# A minibinder against a Methanosarcina corrinoid protein

The target was the dimethylamine methyltransferase corrinoid protein from an unclassified Methanosarcina.

Target sequence: MKKGPNKMADIEGLLHEIADAVISCKQEKVLEEVEKAKAELPPEEIIEKGLSAGMNQVGILFERGKLFLPHVMMAADAMTAGVKLLEESMPTGTREKKPGVIVNGTVEGDVHEIGKSIVSTMAAICWF

Starting binder: MSESERKKRIVKIIKKVEVNLARRIARRLARIGMEDLLEEAVEIIKEVFKDMLEYIEERLEND

Computed backbone of the complex, before any changes:
């Protein structure tokens, strides 16, 4: 409500915040910004111009040596959370996530067992 | 756009992201002489995206 109608800038700002949250691996922020964007944009646009745009930038930074594989994996996890939130909002068969543990991707999550040795090896290699 | 068409478009967008990311990882590994680990790195990326893609495709309508 500050100055004139900036609806286009507001929409671009929402998409930019989503992309930034993916790049920074801030899953909770991704979910927060995606929830806001749902009121303004269709899911495919949020995914393409927000989530995917952020992930594409992560890929560019990785290829240029600015990020490492664990960062890429965490960004992809944040993107996944946003995609699942959007898919749950679409009118189709409902598959509820674990309601009591929704955003608790704690350090004790699946990352402890599955990706431990592989991620460590790939992270060391991608350090260069 | 129908729900089925929307989900198919979303799958296409996400698959493009996965492919582009895997290619960038491959290029970096090749550049630094770590090509021996290319398949493992690509498989890691595929596994990360697999959960998301299966989640969406599981709910796609059959045509």
């Amino acid at each position: 409500m500050k100055k004139g109608p900036n609806k286009m800038a507001d929409i671009e700002g929402l998409l930019h915040e989503i992309a930034d949250a993916v790049i920074s691996c801030k899953q909770e922020k991704v979910l927060e910004e995606v929830e806001k964007a749902k009121a303004e944009l269709p899911p495919e646009e949020i995914i393409e111009k927000g989530l995917s745009a952020g992930m594409n930038q992560v890929g560019i930074l990785f290829e240029r040596g600015k990020l490492f594989l664990p960062h890429v994996m965490m960004a992809a996890d944040a993107m996944t959370a946003g995609v699942k939130l959007l898919e749950e909002s679409m009118p189709t068969g409902t598959r509820e996530k674990k309601p009591g543990v929704i955003v608790n991707g704690t350090v004790e999550g699946d990352v402890h067992e599955i990706g431990k040795s592989i991620v460590s090896t790939m992270a060391a290699i991608c350090w260069f | 756009m129908s729900e089925s068409e929307r989900k198919k478009r979303i799958v296409k967008i996400i698959k493009k992201v996965e492919v582009n990311l895997a290619r960038r990882i491959a290029r970096r590994l090749a550049r630094i002489g770590m090509e021996d680990l290319l398949e493992e790195a690509v498989e890691i990326i595929k596994e990360v995206f697999k959960d998301m893609l299966e989640y969406i495709e599981e709910r796609l309508e059959n045509d």

All structures and binding outcomes here were computational predictions, and none was measured.

## The binder's helices and the interface edge

Candidate 1 carried p.Leu29Ile/p.Phe49Ala. Leu29, in the binder's first helix, had grazed target Ile125, and Phe49, in its second, had grazed target Met55 and Ala76. Predicted affinity decreased from that of the starting design. Ile29 kept its faint contact, but Ala49 had none, and the binder shifted, losing its salt bridge from Asp51 to target Lys84. The missing ring may have supported the second helix, although neither mutation was tested alone.

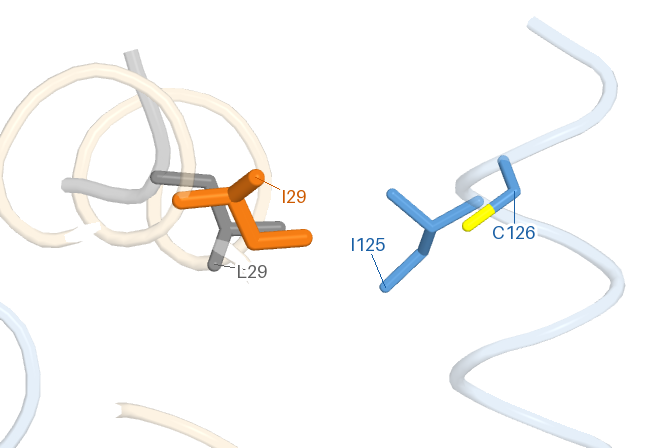
p.Leu29Ile near target Ile125 and Cys126, with the old side chain gray, the new one orange and target residues blue. These views use one predicted model apiece and draw its polar contacts as dashes; some don't hold up in repeat predictions, and the text doesn't count them.

Candidate 2 made p.Lys15Arg at a first-helix position with no stable target contact. Predicted binding was essentially unchanged, and the starting design stayed. Arg15 also found no partner, as might be expected of an exchange of positive residues away from the interface.

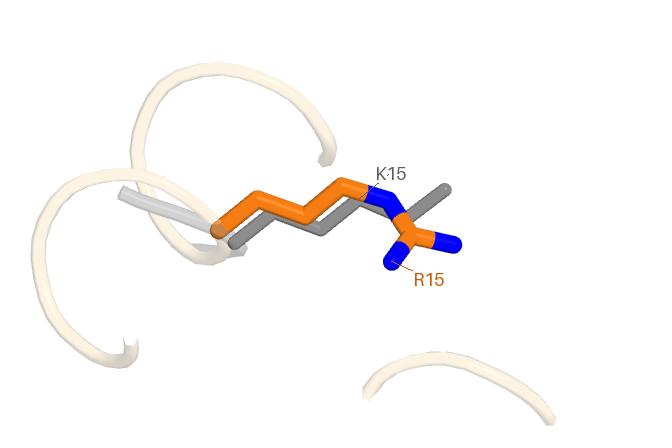
p.Lys15Arg, with no target residue near enough to show.

In candidate 3, p.Glu58Tyr replaced a second-helix glutamate that had not engaged the target. Predicted affinity stayed about level, and the mutation was dropped. Tyr58 rested against target Lys97, but this peripheral contact apparently added little.

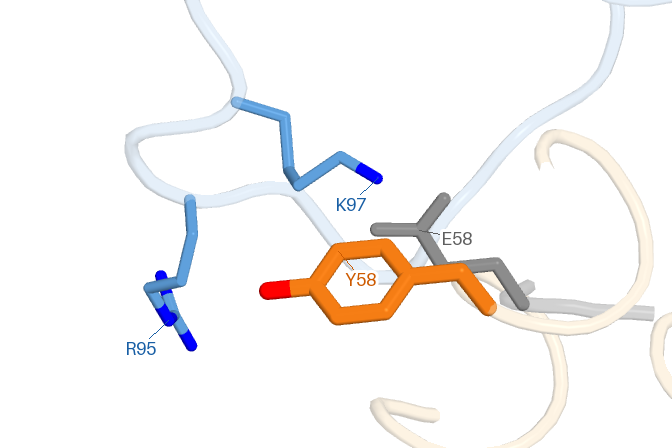
p.Glu58Tyr beside target Arg95 and Lys97.

Candidate 4 combined p.Val11Ile/p.Glu47Lys, one in each helix, where neither original residue had held a target contact. Predicted affinity increased, making this the best design so far and the basis for subsequent mutations. Ile11 only brushed target Lys98, and Lys47 had no lasting partner, so the contacts did not explain the gain.

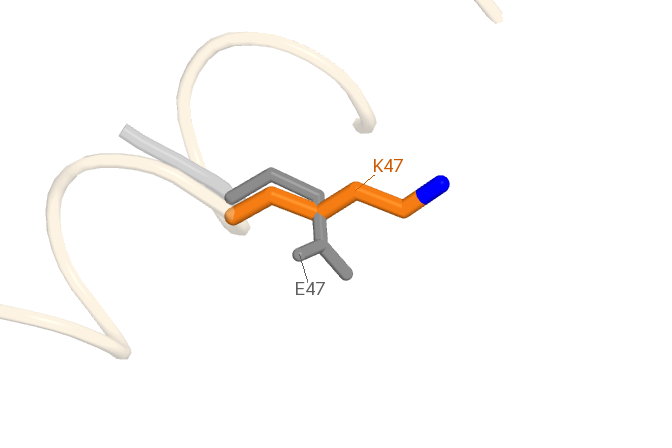
p.Glu47Lys, with the earlier binder overlaid on the new pose and no target residue in range.

## The ends of the first helix and their surroundings

Candidate 5 introduced p.Glu3His/p.Ile32Met/p.Lys50Leu. At opposite ends of the first helix, binder Glu3 had touched target Pro91 and binder Ile32 had touched target Phe128; binder Lys50 had been free of the target. Predicted binding was reduced relative to candidate 4. His3 lost the proline, Met32 met target Ile125 and Phe128, and Leu50 stayed unengaged. The lost contact or a poorer fit at position 32 could have contributed.

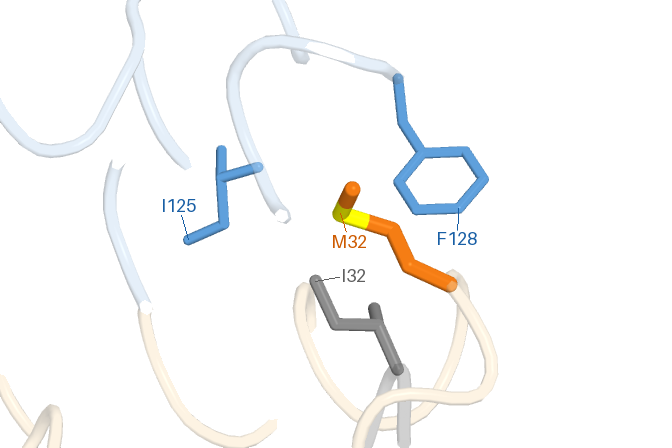
p.Ile32Met with target Ile125 and Phe128.

Candidate 6 tested p.Ile10Gln/p.Leu37His. Binder Ile10 had lain against target Glu44, Ile47 and Met90, and Leu37, early in the second helix, against target Ala124 and Phe128. Predicted affinity hardly moved. In a shifted pose, Gln10 retained target Glu44 and Ile47, while His37 met target Ile125. New packing between binder Ile14 and target Ile47 may have offset the lost hydrophobic contacts.

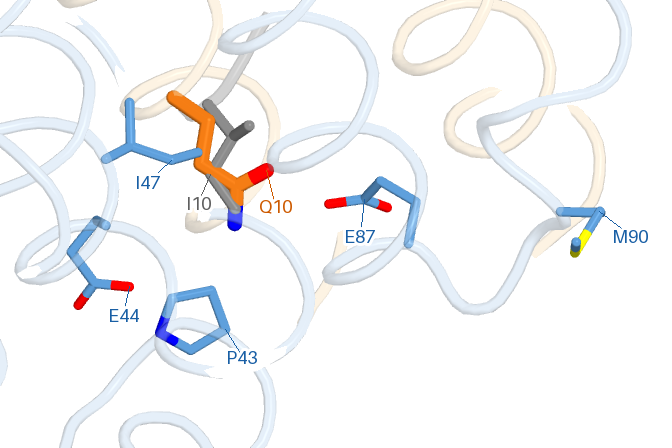
p.Ile10Gln among target Pro43, Glu44, Ile47, Glu87 and Met90.

Candidate 7 changed the same isoleucine alone, through p.Ile10Lys. Predicted binding was comparable to that of candidate 4. Lys10 gave up target Met90 and formed a salt bridge with target Glu87, but the pose moved and binder Arg6 lost packing against target Pro43, Glu44 and Met90. Gains and losses probably balanced in this partly acidic, partly hydrophobic patch.

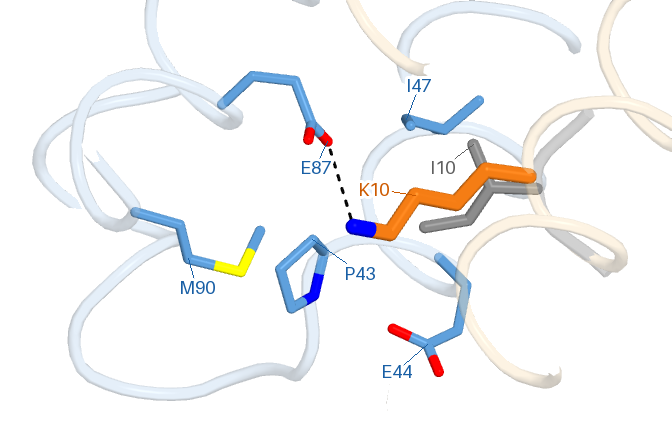
p.Ile10Lys near target Glu44, Ile47, Glu87 and Met90, with the earlier binder overlaid on the new pose.

Candidate 8 carried p.Glu39Asn/p.Leu60Asn in the second helix. Glu39 had lacked a target partner, and Leu60 had only skimmed target Thr94, Arg95 and Glu96. The pair was expected neither to help nor to hurt, and was not kept. Neither asparagine engaged the target, suggesting that the leucine's light contacts had mattered little.

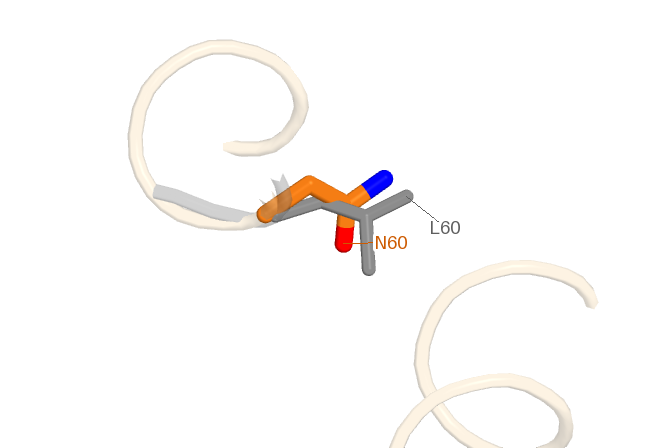
p.Leu60Asn, with the earlier binder superposed on the new pose and no target residue close enough to draw.

Candidate 9, p.Ile32Phe, enlarged the binder side chain that had rested on target Phe128. Predicted affinity was lower. Phe32 made no stable target contact, and new backbone hydrogen bonds from binder Arg28 to target Phe62 and Leu67 did not compensate. The compact, branched isoleucine probably fitted better, which was also consistent with the methionine result in candidate 5.

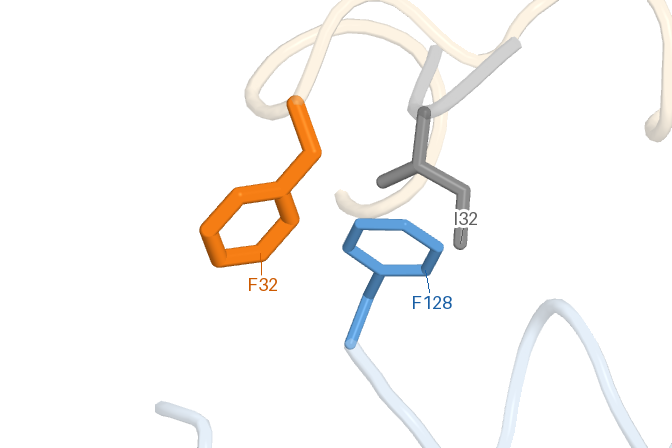
p.Ile32Phe and target Phe128.

## Around target Glu63 and Glu87

Candidate 10 combined p.Arg28Met/p.Leu60Gln/p.Glu61Tyr. First-helix Arg28 had leaned on target Phe62 and Glu63, while binder Leu60 and Glu61 had grazed the stretch around target Arg95. Predicted affinity remained near that of candidate 4. The pose shifted, Met28 kept both partners, Gln60 brushed target Thr94, and Tyr61 met target Gly93 and Thr94. Methionine plausibly stood in for the hydrocarbon portion of arginine.

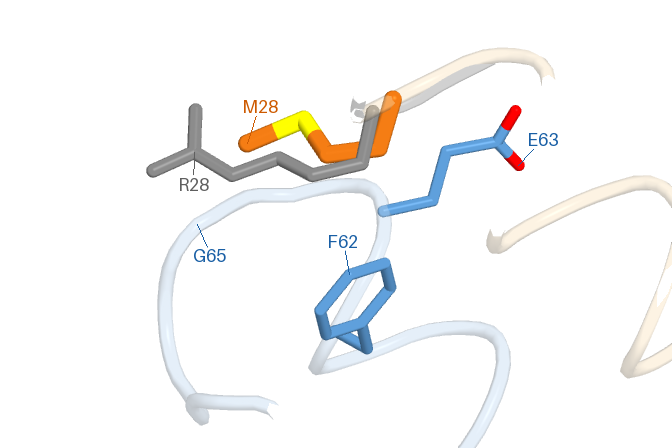
p.Arg28Met by target Phe62, Glu63 and Gly65, with the earlier binder aligned to the new pose.

Candidate 11 made p.Asp36Ala/p.Tyr55His in the second helix. Asp36 had been unengaged, whereas Tyr55 had touched target Lys84, Glu87 and Glu88, hydrogen-bonding to the last. Predicted binding was unchanged, leaving candidate 4 in place. Ala36 had no partner, and His55 kept target Lys84 and Glu87 while moving its hydrogen bond to Glu87. One polar contact seemed to substitute for another.

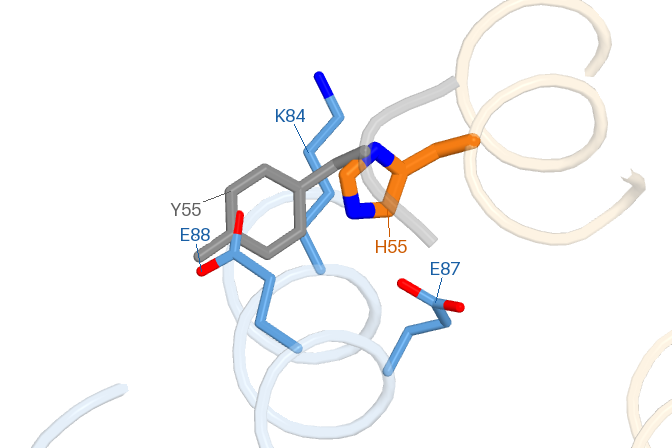
p.Tyr55His with target Lys84, Glu87 and Glu88.

Candidate 12 introduced p.Lys15Arg/p.Ile44Met/p.Tyr55Arg. Binder Lys15 had skimmed target Gly100, second-helix Ile44 had contacted target Met73, and Tyr55 had the partners just described. Predicted affinity was higher, and this became the best design so far.

Met44 kept target Met73 and reached target Ile118 and Thr121. Arg55 stayed against target Lys84 and formed a salt bridge with target Glu87. Longer hydrophobic reach and complementary charge were both plausible causes, but were not separated. Arg15 seemed a less likely one, having no stable contact and having been neutral alone.

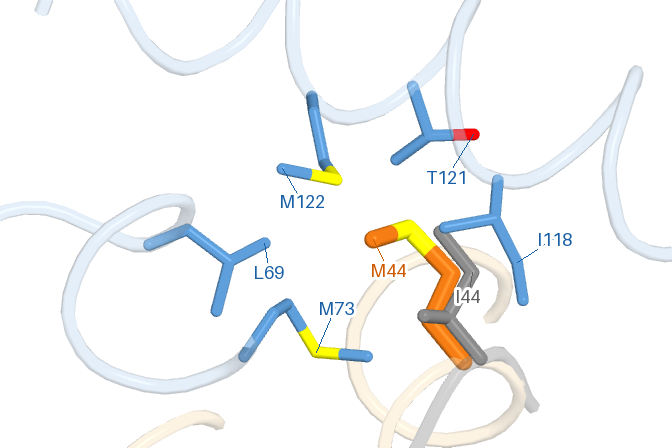
p.Ile44Met among target Leu69, Met73, Ile118, Thr121 and Met122, with the earlier binder overlaid on the new pose.

Candidate 13 tested p.Ile14Ala/p.Arg24Glu/p.Ala41Ile. In the first helix, Ile14 had touched target Val83, and Arg24 had lain along target Gly59, Ile60 and Glu63, salt-bridging the glutamate. Binder Ala41 had grazed target Leu69 and Thr121. Predicted affinity decreased against candidate 12. Ala14 lost its contact, Ile41 pressed on target Leu69, and Glu24 placed a negative charge near target Glu63. Repulsion and lost packing could each have been responsible.

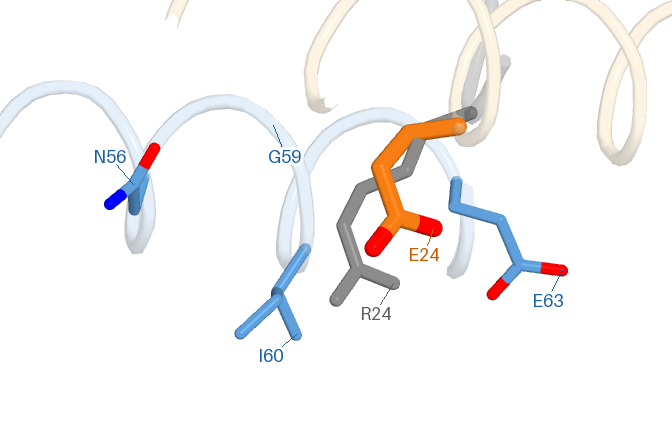
p.Arg24Glu near target Asn56, Gly59, Ile60 and Glu63.

Candidate 14 replaced that same salt-bridging arginine through p.Arg24Ala alone. Predicted binding was improved, and this succeeded candidate 12 as the best design so far.

Ala24 touched only target Gly59. Elsewhere, binder Asn20 gained a hydrogen bond to target Asn56, and binder Arg28 gained hydrogen bonds to the backbones of target Phe62 and Phe128, although binder Ile14 and Leu21 lost some packing. A small residue facing glycine may have let the helix settle more favorably, outweighing the salt bridge. Glutamate, larger and repelled by target Glu63, presumably could not offer the same fit.

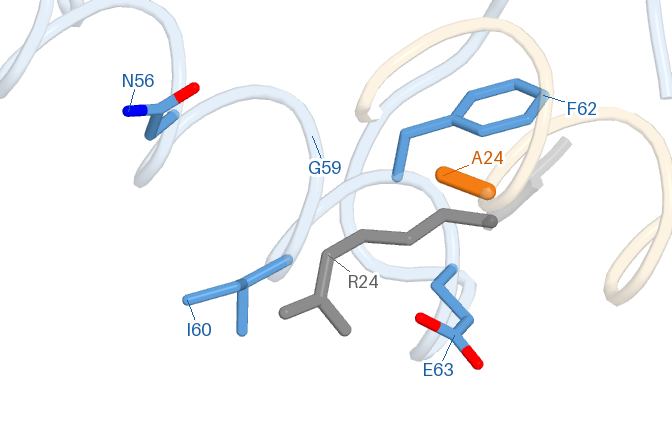
p.Arg24Ala near target Asn56, Gly59, Ile60, Phe62 and Glu63.

## The second helix and the binder's tail

Candidate 15 reversed two second-helix charges with p.Glu43Arg/p.Glu61Arg; neither glutamate had held a target contact. Compared with candidate 14, the pair was expected to hurt binding. Neither arginine found a partner, while binder Glu40, Ile45 and Val48 lost contact with target Ile118, Leu69 and Asp77, respectively. The effect appeared indirect, perhaps through the seating of the helix.

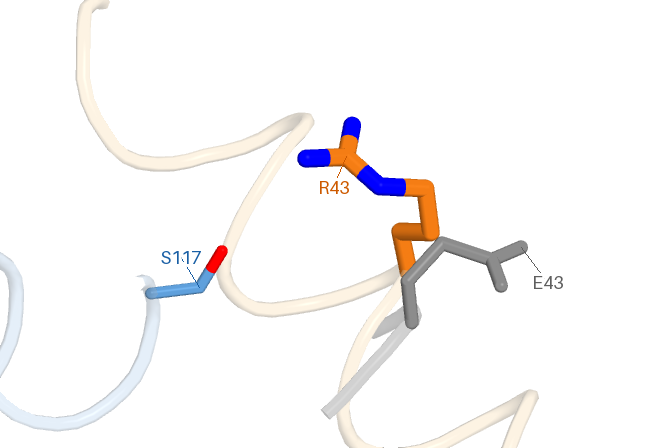
p.Glu43Arg and target Ser117.

Candidate 16 carried p.Lys7Gly/p.Glu43Arg/p.Asp63Asn. Binder Lys7 had brushed target Pro91, terminal Asp63 had brushed target Gly93, and Glu43 had been unengaged. Predicted affinity was lower. Gly7 kept its faint contact, Arg43 had none, and Asn63 hydrogen-bonded to the backbone of target Gly93, but binder Arg28 let go of target Phe128. Glycine may have loosened the first helix, though the charge reversal was another possible cause.

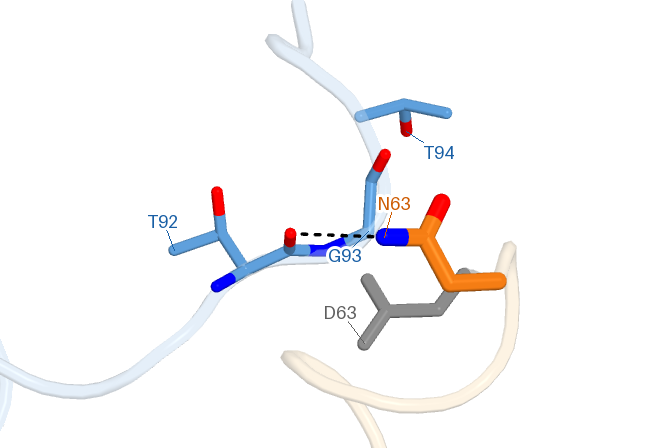
p.Asp63Asn beside target Thr92, Gly93 and Thr94.

Candidate 17 combined p.Glu43Arg/p.Lys46Arg/p.Arg59Lys. Of these second-helix residues, only Arg59 had engaged the target, touching its Glu87 and hydrogen-bonding to that residue's backbone. Predicted binding was reduced. Lys59 kept those contacts, added a salt bridge to target Glu87 and reached target Thr92, while the new arginines had no partners. However, binder Arg28 lost target Phe128, and binder Glu40 lost target Ile118. The recurring p.Glu43Arg was a reasonable suspect, but was never isolated.

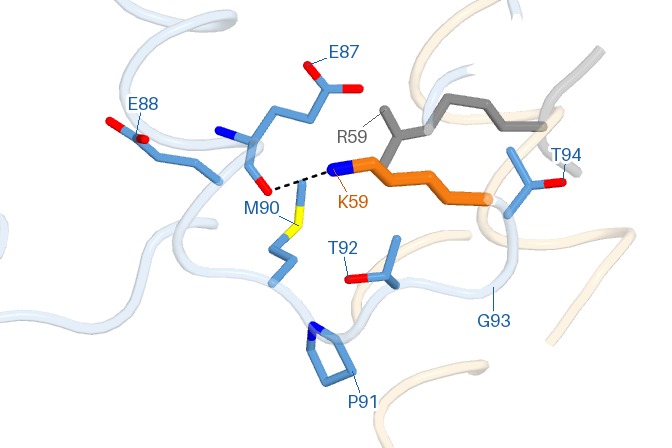
p.Arg59Lys with target Glu87, Glu88 and the stretch from Met90 to Thr94.

Candidate 18 made p.Lys50Gly/p.Leu53Ile at second-helix positions without stable target contacts. Predicted affinity decreased. Neither new residue engaged the target, yet the binder moved: its Arg28 and Leu29 left target Phe128, and its Arg55 approached the like charge of target Lys84. Glycine and isoleucine favor helices less than the residues they replaced, so a weakened scaffold was a plausible cause.

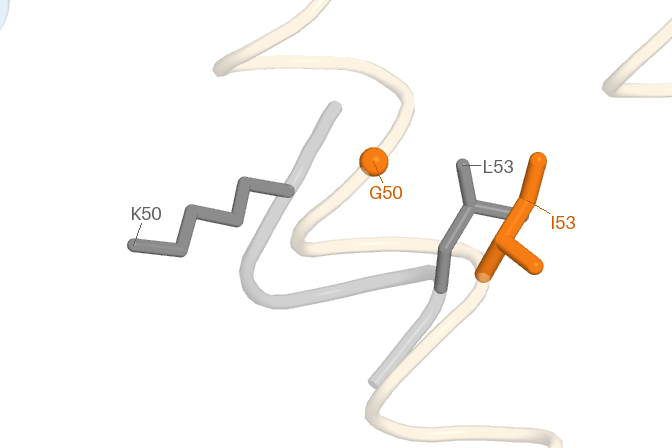
p.Lys50Gly/p.Leu53Ile, with the earlier binder superposed on the new pose and no target residue in range.

## The whole interface

Candidate 14 was the best overall, with predicted binding far better than at the start. It carried p.Val11Ile/p.Lys15Arg/p.Arg24Ala/p.Ile44Met/p.Glu47Lys/p.Tyr55Arg, and its interface was modelled with confidence.

Final binder: MSESERKKRIIKIIRKVEVNLARAIARRLARIGMEDLLEEAVEMIKKVFKDMLERIEERLEND

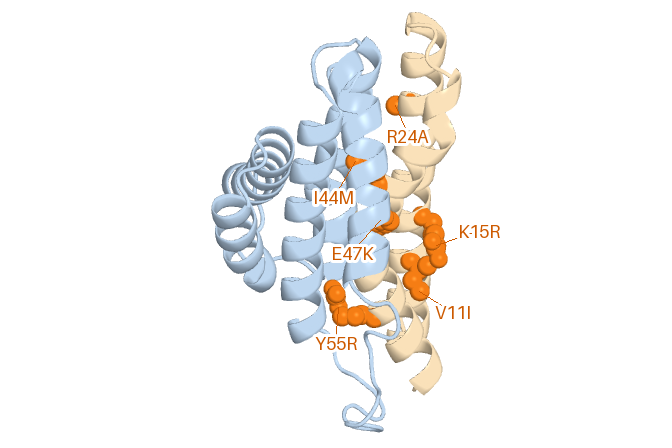
The final complex, with the target pale blue, the binder pale orange and side chains that differ from the start as orange spheres.

The predictions favored a hydrophobic center shared between the helices. Binder Val17, Leu21 and Ile25 covered target Met55, Phe62 and Met79, while binder Met44, Ile45, Val48, Phe49 and Met52 followed the target helix from Leu69 to Val83. Around them, binder Arg6, Arg9, Arg27 and Arg55 paired with target Glu44, Glu48, Glu63 and Glu87, respectively. Most of these positions were never varied, so their roles were inferred from the model.

The clearest predicted preferences were for a small side chain at binder position 24, opposite target Gly59, and for isoleucine over phenylalanine at 32, against target Phe128. A long, flexible hydrophobic residue at 44 and a positive one at 55 were favored as part of one combination, and Ile11 with Lys47 as another. Position 10 tolerated glutamine or lysine.

The predictions disfavored combinations that put an acid at binder position 24, arginine at 43 or glycine within a helix, or that removed the ring at 49. They also gave no automatic reward for a salt bridge: adding one at position 10 left predicted affinity level, whereas removing one with alanine at 24 increased it.